User: The target is a DUF1874 domain-containing protein from Bacilli: MEVALLNSLVLTSPGCYKADKITIQEVHDVLRCYGWRYKSFIGHRSTALFMQALLGIRVDHNRKIFRHMRYQKAICFKLYDRFPEWKVLTERDLANANYQFYLLTRLD

The starting antibody Fv, with heavy (HC) and light (LC) chains each numbered sequentially, is: VH: EVQLVESGGGLVQPGGSLRLSCAASGFKSLFHFMHWVRQAPGKGLEWVASIRLIFGVTSYADSVKGRFTISADTSKNTAYLQMNSLRAEDTAVYYCARAELSEDLLLMEFGLAYWGQGTLVTVSS VL: DIQMTQSPSSLSASVGDRVTITCRASQSLEHLEVAWYQQKPGKAPKLLIYSSSDLQSGVPSRFSGSRSGTDFTLTISSLQPEDFATYYCQQGLGPSSVTFGQGTKVELK

A model of the two together, with the target as the first chain:
């Protein structure tokens, strides 16, 4: 089962979920545990690029509708800072970014 | 312009410890991953461990997990590999390696463009 | 983790021959990329191809890389004397999923 990459901690349907704050290291650990099988559902290119730079892995932007399957892991990325879509990211941007990753698991 | 220089290899008895260093020169960026890749005599390449300098994200091959620790000193642009509980099968030339970053995305490109010359670690009684 | 099965383990060829080396990934992953390296005795590996098909700067155009499904291929269109070496494929989806193929030795016939 693929791990989903999502923008923000948002529930796509009613249900029972577990949400945990996780670090960048824990994002890598989860992805490795799932054999690096993941798919992006992040709709904005700028958000995908920021997540990509923070994690050091490829993150595509994708407008497909996400349906959260039972027991599926989703890595939710919340970026509190706003950056123009054309901005070339710098080391300072990454170091000073205000963000949070969550592991969202659907239980039902 | 870009150079990677390994040091710290040598002869060590089984169960012993050794610390390798990989000094980088030519430019300073914390976005890079630094990798250790080893090659036993007459054998192929085996990835050992990686660290991303900016956030200290680490990963290890299953064969070394729990025994080896990768770390970095970003002020010296140097990565380290602490090797504990060494075994005969750890005997190898140890390379450090690094990919290029894409200009626009600060991504590690898929491919290790820079390699050091290697340092030999021999584990024998 | 993804295994890369590289074939053949060795081959003999003459100068001017077309040489093909294949790596097969154990899983079909959309984001999977492969790099190819050349290594001569006593030397560090040299990057030839990155991102499956992109030629590294300074590498001759007789080297090319391609992908078909889970099969990744390195081709040398016309083997030169300096191309006798061992070649490795390497996959990397992320820094904690790095796997090398076992290598292919290309020898003078």
């Amino acid at each position: 089962m693929e791990v989903a990459l999502l923008n923000s901690l948002v529930l796509t349907s009613p249900g029972c979920y577990k949400a945990d704050k996780i670090t960048i290291q824990e994002v890598h650990d989860v992805l490795r545990c799932y054999g690096w099988r993941y798919k992006s559902f992040i709709g904005h290119r700028s958000t995908a690029l920021f997540m990509q730079a923070l994690l050091g892995i490829r993150v595509d932007h994708n407008r497909k509708i996400f349906r959260h399957m039972r027991y599926q892991k989703a890595i939710c990325f919340k970026l509190y800072d706003r950056f123009p879509e054309w901005k070339v990211l710098t080391e300072r941007d990454l170091a000073n970014a205000n963000y949070q990753f969550y592991l969202l698991t659907r239980l039902d | 312009e870009v150079q990677l220089v390994e040091s710290g290899g040598g002869l060590v008895q089984p169960g012993g410890s050794l610390r390798l260093s990989c000094a980088a020169s030519g430019f300073k960026s914390l976005f890079h991953f630094m990798h250790w890749v080893r090659q036993a005599p007459g054998k192929g390449l085996e990835w050992v461990a990686s660290i991303r300098l900016i956030f200290g994200v680490t990963s290890y091959a299953d064969s070394v997990k729990g025994r080896f620790t990768i770390s970095a000193d970003t002020s010296k642009n140097t990565a380290y590999l602490q090797m504990n509980s060494l075994r005969a099968e750890d005997t190898a030339v140890y390379y450090c390696a690094r990919a290029e970053l894409s200009e626009d995305l600060l991504l590690m490109e898929f491919g290790l463009a820079y390699w050091g010359q290697g340092t030999l670690v021999t584990v024998s009684s | 983790d993804i295994q890369m099965t590289q074939s053949p383990s060795s081959l003999s060829a003459s100068v001017g021959d077309r040489v093909t080396i294949t790596c097969r990934a154990s899983q079909s992953l959309e984001h999977l990329e492969v790099a190819w390296y050349q290594q001569k005795p006593g030397k560090a590996p040299k990057l030839l191809i990155y991102s499956s098909s992109d030629l590294q700067s300074g590498v001759p155009s007789r080297f090319s890389g391609s992908r078909s499904g889970t099969d990744f291929t390195l081709t040398i269109s016309s083997l030169q004397p300096e191309d006798f070496a061992t070649y490795y494929c390497q996959q990397g989806l992320g820094p904690s999923s790095v796997t090398f193929g076992q290598g292919t030795k290309v020898e003078l016939k």

All structures and binding effects here are computed, not measured.

In the first trial, what do HC L106F and LC S97I do?

Model: They are predicted to improve binding. In CDR-H3, HC Phe106 keeps leucine's contact with target Leu89 and trades Thr90 for Ala53. In CDR-L3, LC Ile97 retains target Trp36 and also reaches Arg32. Larger nonpolar side chains plausibly fit both spots, though their contributions cannot be separated. Both mutations enter the baseline.

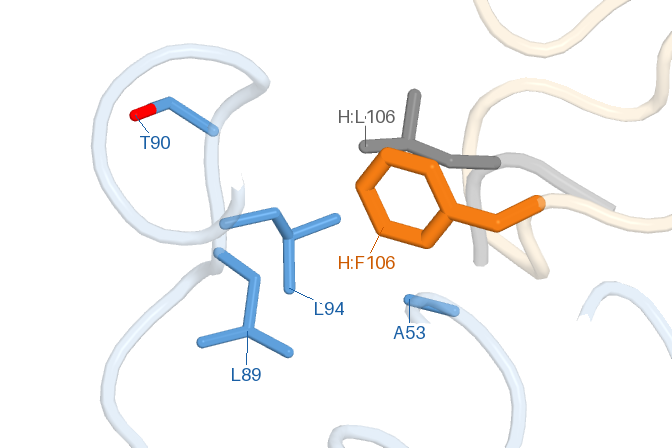
HC L106F with the old side chain gray, the new one orange, and target Ala53, Leu89, Thr90 and Leu94 blue. In every panel, a dashed line is a polar contact in that particular model; some don't hold up in repeat predictions, and the text doesn't count them.

User: What about HC S29G with LC L93I?

Model: Predicted binding is weaker, so the baseline stays. Glycine removes the hydrogen bond from HC Ser29, in CDR-H1, to target Glu91, while LC Ile93 rests on target Trp36 as leucine does. The missing hydroxyl is a plausible cause, although backbone hydrogen bonds to target Arg32 and Gln52 also disappear.

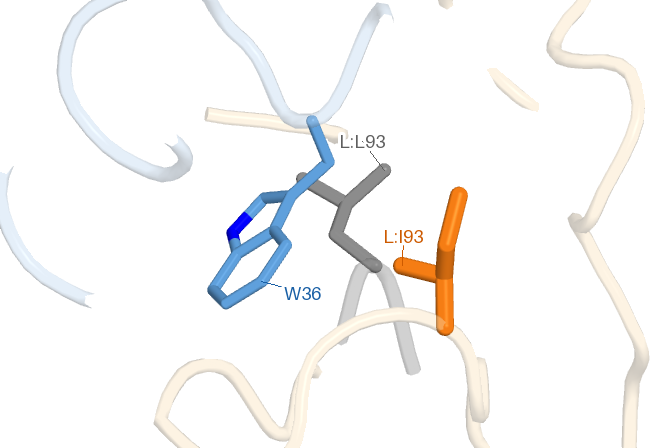
LC L93I beside target Trp36.

User: And HC S29Y with HC F31Y?

Model: The modelled interaction gets weaker, and both are dropped. HC Ser29's bond to target Glu91 goes, as does HC Phe31's packing against Glu91 and Leu94. Neither tyrosine finds a lasting contact, and the antibody shifts, suggesting that this patch accommodates the added bulk or polarity poorly.

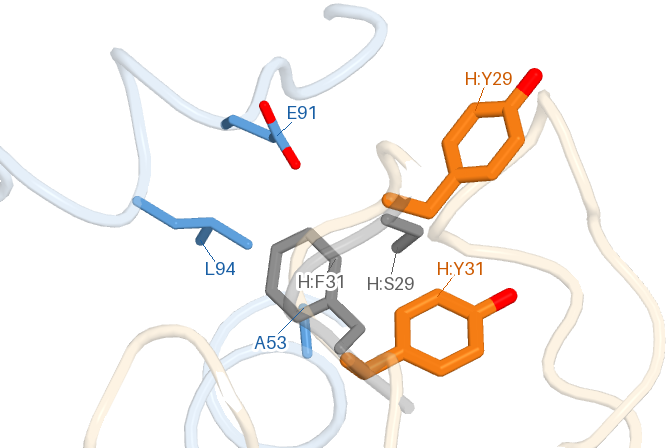
HC F31Y and S29Y with target Ala53, Glu91 and Leu94.

User: How do HC F55S and HC L105I fare?

Model: Predicted binding is essentially unchanged, and the baseline is kept. In CDR-H2, HC Ser55 loses phenylalanine's contact with target Ile24 but still touches Leu54 and hydrogen-bonds to its backbone. HC Ile105 exchanges a backbone bond to target Gln52 for packing against Glu91 and Leu94. Gains and losses may cancel.

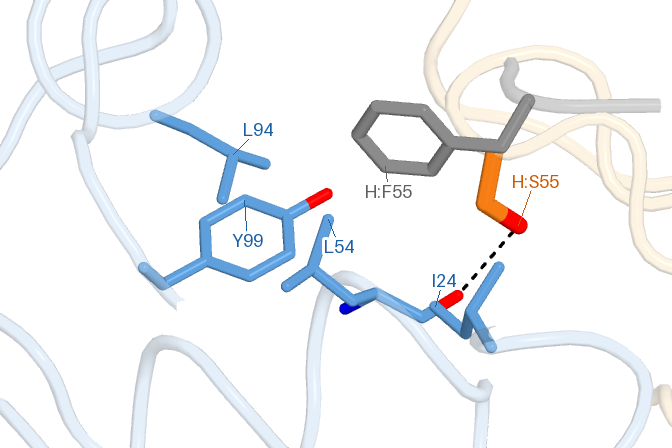
HC F55S with target Ile24, Leu54, Leu94 and Tyr99.

User: What happens with LC G94S and LC S96Y?

Model: The predicted effect is positive. Both original CDR-L3 residues only graze the target. LC Ser94 now lies against target Trp36, while LC Tyr96 contacts target His28, Trp36 and Ile57 and hydrogen-bonds to the Leu55 backbone. Tyrosine seems well suited, offering a ring for packing and a hydroxyl for bonding, but it is not tested alone. Both join the baseline.

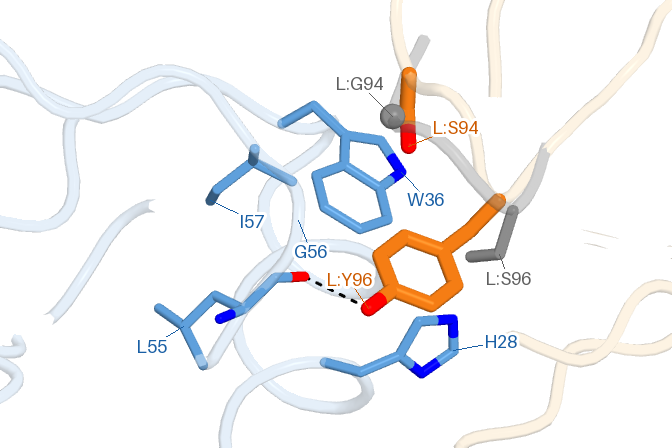
LC S96Y and G94S with target His28, Trp36, Leu55, Gly56 and Ile57.

User: What follows from HC F33N and HC T58S?

Model: They are predicted to impair binding and are not kept. HC Phe33 only brushes target Gly56, and asparagine makes no stable contact. HC Ser58 preserves threonine's backbone bond to target Gln25 but loses its side-chain bond. HC Arg52 also loses contacts, so Phe33 may help position that neighbor.

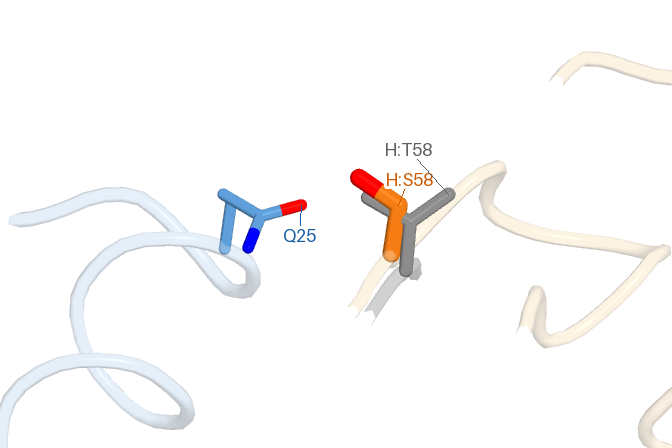
HC T58S beside target Gln25.

User: What about HC V57N with HC D104W?

Model: This is a much poorer predicted binder, so the baseline stands. HC Val57 nestles against target Ile24, Gln25 and His28, whereas polar asparagine hardly reaches the first two. Tryptophan removes HC Asp104's salt bridge to target Arg58 and makes no steady contact instead. Either loss could matter.

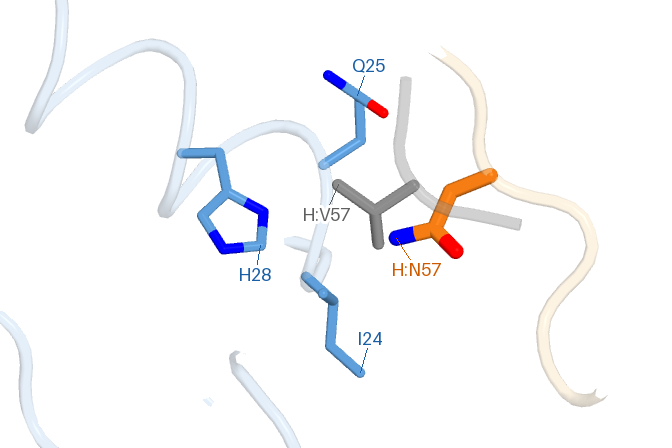
HC V57N with target Ile24, Gln25 and His28.

User: And HC R52V with HC L105P?

Model: Predicted binding is far weaker, and neither is retained. HC Arg52 hydrogen-bonds to the backbone of target Ala53 and Leu54 and leans on Gly56. Short, nonpolar valine does none of this. HC Pro105 touches target Glu91 where leucine skims Gln52, but the antibody moves, perhaps from losing the arginine or from proline constraining CDR-H3.

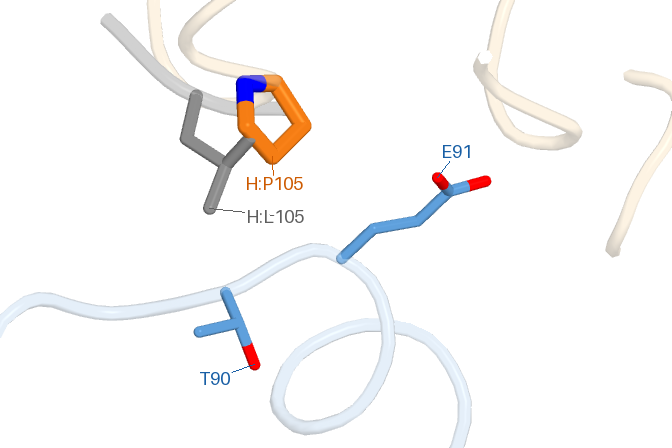
HC L105P with target Thr90 and Glu91, the old binder overlaid on the new pose.

User: What do HC V57T and HC F106D do?

Model: The predicted effect is strongly negative, leaving the baseline in place. HC Thr57 keeps target Ile24 and Gln25 but loses His28. HC Asp106 abandons phenylalanine's partners, target Ala53 and Leu89, for Leu49 and a backbone bond to Gln52. A small charged group is probably a poor substitute on that nonpolar patch.

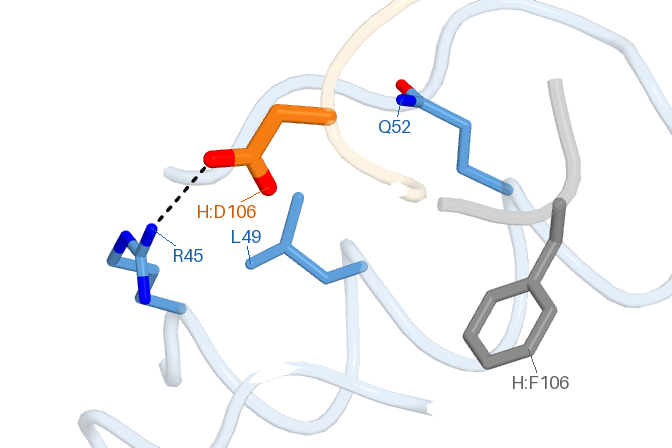
HC F106D with target Arg45, Leu49 and Gln52, the old binder overlaid on the new pose.

User: How about HC R52L and LC I97P?

Model: The modelled interaction gets much weaker, and both are discarded. Leucine cannot make HC Arg52's side-chain hydrogen bonds and only grazes target Leu54 and Leu55. LC Pro97 gives up most of isoleucine's packing against target Arg32 and Trp36, so both chains lose contacts.

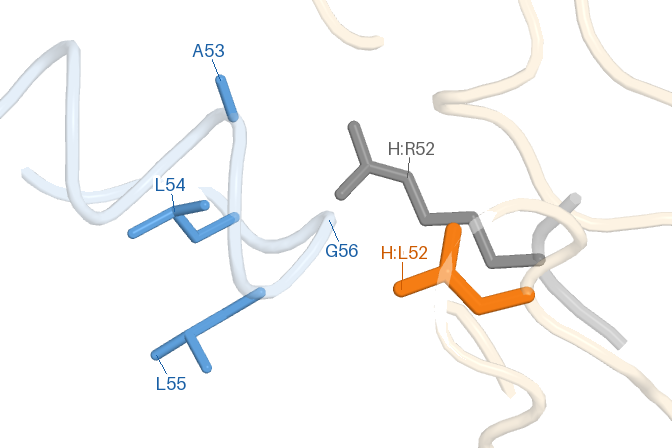
HC R52L with target Ala53, Leu54, Leu55 and Gly56.

User: What comes of HC F31I with HC T58G?

Model: They are predicted to impair binding severely, so the baseline holds. HC Ile31 keeps target Glu91 but lacks the ring's reach to Leu94. HC Gly58 loses both of threonine's bonds to target Gln25. Nearby HC Val57 and Ser59 lose contacts with target His28, possibly because glycine loosens the loop.

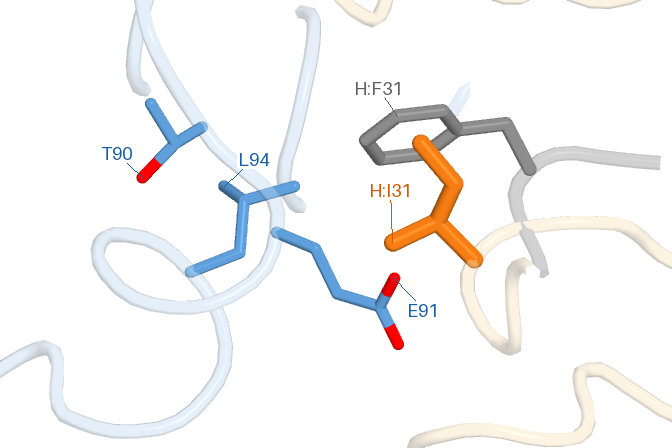
HC F31I with target Thr90, Glu91 and Leu94.

User: And HC R52G with HC G56R?

Model: The result is a far poorer predicted binder and is set aside. HC Gly52 loses all of arginine's contacts with target Ala53, Leu54 and Gly56. HC Arg56, like the glycine it replaces, scarcely meets target Gln25. An arginine elsewhere in the loop apparently cannot stand in for those precisely placed bonds.

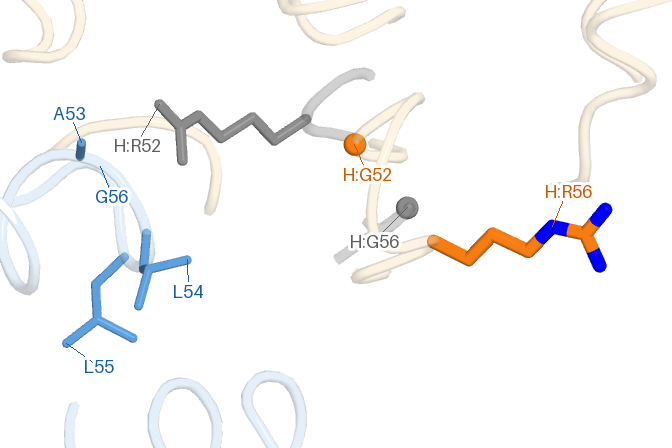
HC R52G and G56R with target Ala53, Leu54, Leu55 and Gly56.

User: What about HC G56N and LC S94F?

Model: Predicted binding is weaker, and neither is adopted. HC Asn56 remains marginal to target Gln25, and LC Phe94 contacts target Trp36 as serine does. These local contacts do not explain the result, although elsewhere HC Ile54 and Phe55 lose target Leu94.

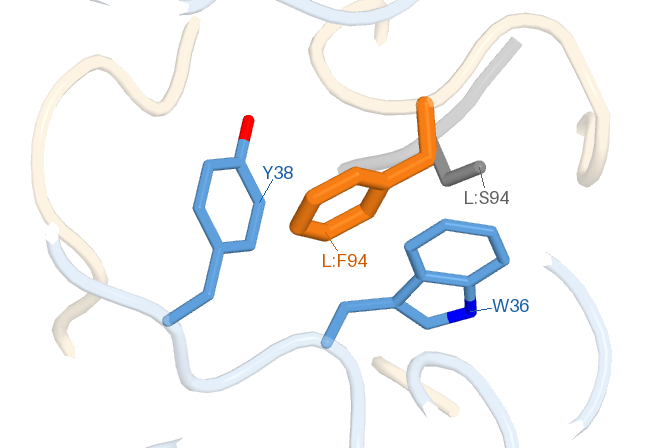
LC S94F with target Trp36 and Tyr38.

User: How do HC F106E and LC I97P fare?

Model: The modelled interaction gets far weaker, so the baseline remains. HC Glu106 forms a salt bridge with target Arg45 and touches Leu49, but leaves Ala53 and Leu89 as the antibody shifts. LC Pro97 again hardly contacts target Arg32 and Trp36. The new charge pair seemingly cannot repay the lost packing.

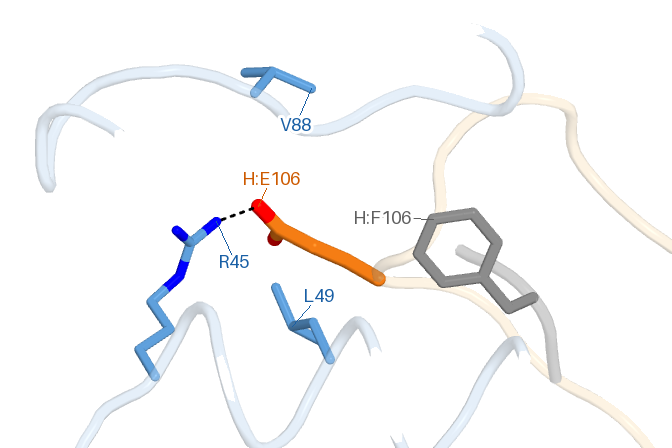
HC F106E with target Arg45, Leu49 and Val88, the old binder overlaid on the new pose.

User: And HC L30N with HC R52L?

Model: The predicted effect is strongly negative, and both are dropped. HC Asn30 keeps the backbone bond to target Glu91 but loses leucine's packing there. HC Leu52 again lacks the bonds to target Ala53 and Leu54. Every replacement of HC Arg52 accompanies a large predicted loss, suggesting an anchoring role, though each comes with a second mutation.

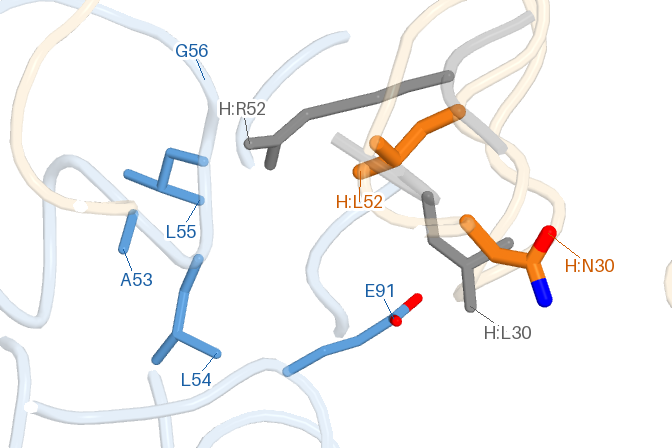
HC R52L and L30N with target Ala53, Leu54, Leu55, Gly56 and Glu91.

User: Which design is best overall, and what does this target want?

Model: The baseline from trial 5, carrying HC L106F and LC G94S, S96Y and S97I, is a far better predicted binder than the start, with a confidently modelled interface: VH: EVQLVESGGGLVQPGGSLRLSCAASGFKSLFHFMHWVRQAPGKGLEWVASIRLIFGVTSYADSVKGRFTISADTSKNTAYLQMNSLRAEDTAVYYCARAELSEDLFLMEFGLAYWGQGTLVTVSS VL: DIQMTQSPSSLSASVGDRVTITCRASQSLEHLEVAWYQQKPGKAPKLLIYSSSDLQSGVPSRFSGSRSGTDFTLTISSLQPEDFATYYCQQGLSPYIVTFGQGTKVELK

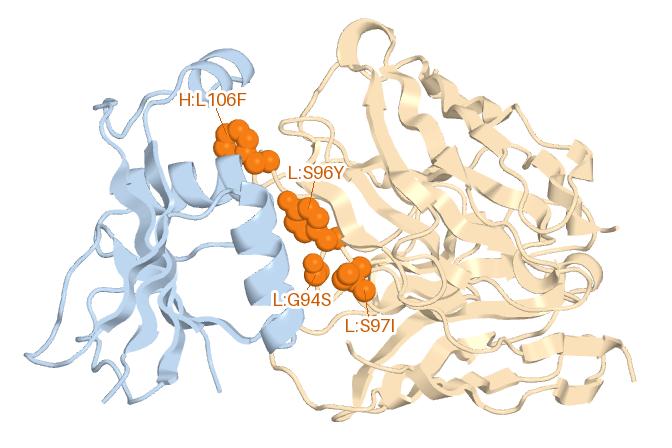
The final complex, with the target pale blue, the binder pale orange and the changed side chains as orange spheres.

The predictions favor nonpolar packing combined with well-placed polar bonds, though paired mutations leave individual roles uncertain. For packing, they favor HC Phe106 on target Ala53 and Leu89, HC Phe31 on Glu91 and Leu94, and HC Val57 on Ile24 and His28. Around target Trp36, they favor small LC Ser94, aromatic LC Tyr96 and aliphatic LC Ile97.

For polar contacts, they favor HC Arg52 reaching the target's Ala53 and Leu54 backbone, the hydroxyls of HC Ser29 and Thr58 facing target Glu91 and Gln25, and acidic HC Asp104 opposite target Arg58. HC positions 55 and 105 appear more tolerant, at least when changed together.

The predictions argue against replacing HC Arg52, putting an acid at HC 106 or a polar residue at HC 57, and placing proline at LC 97.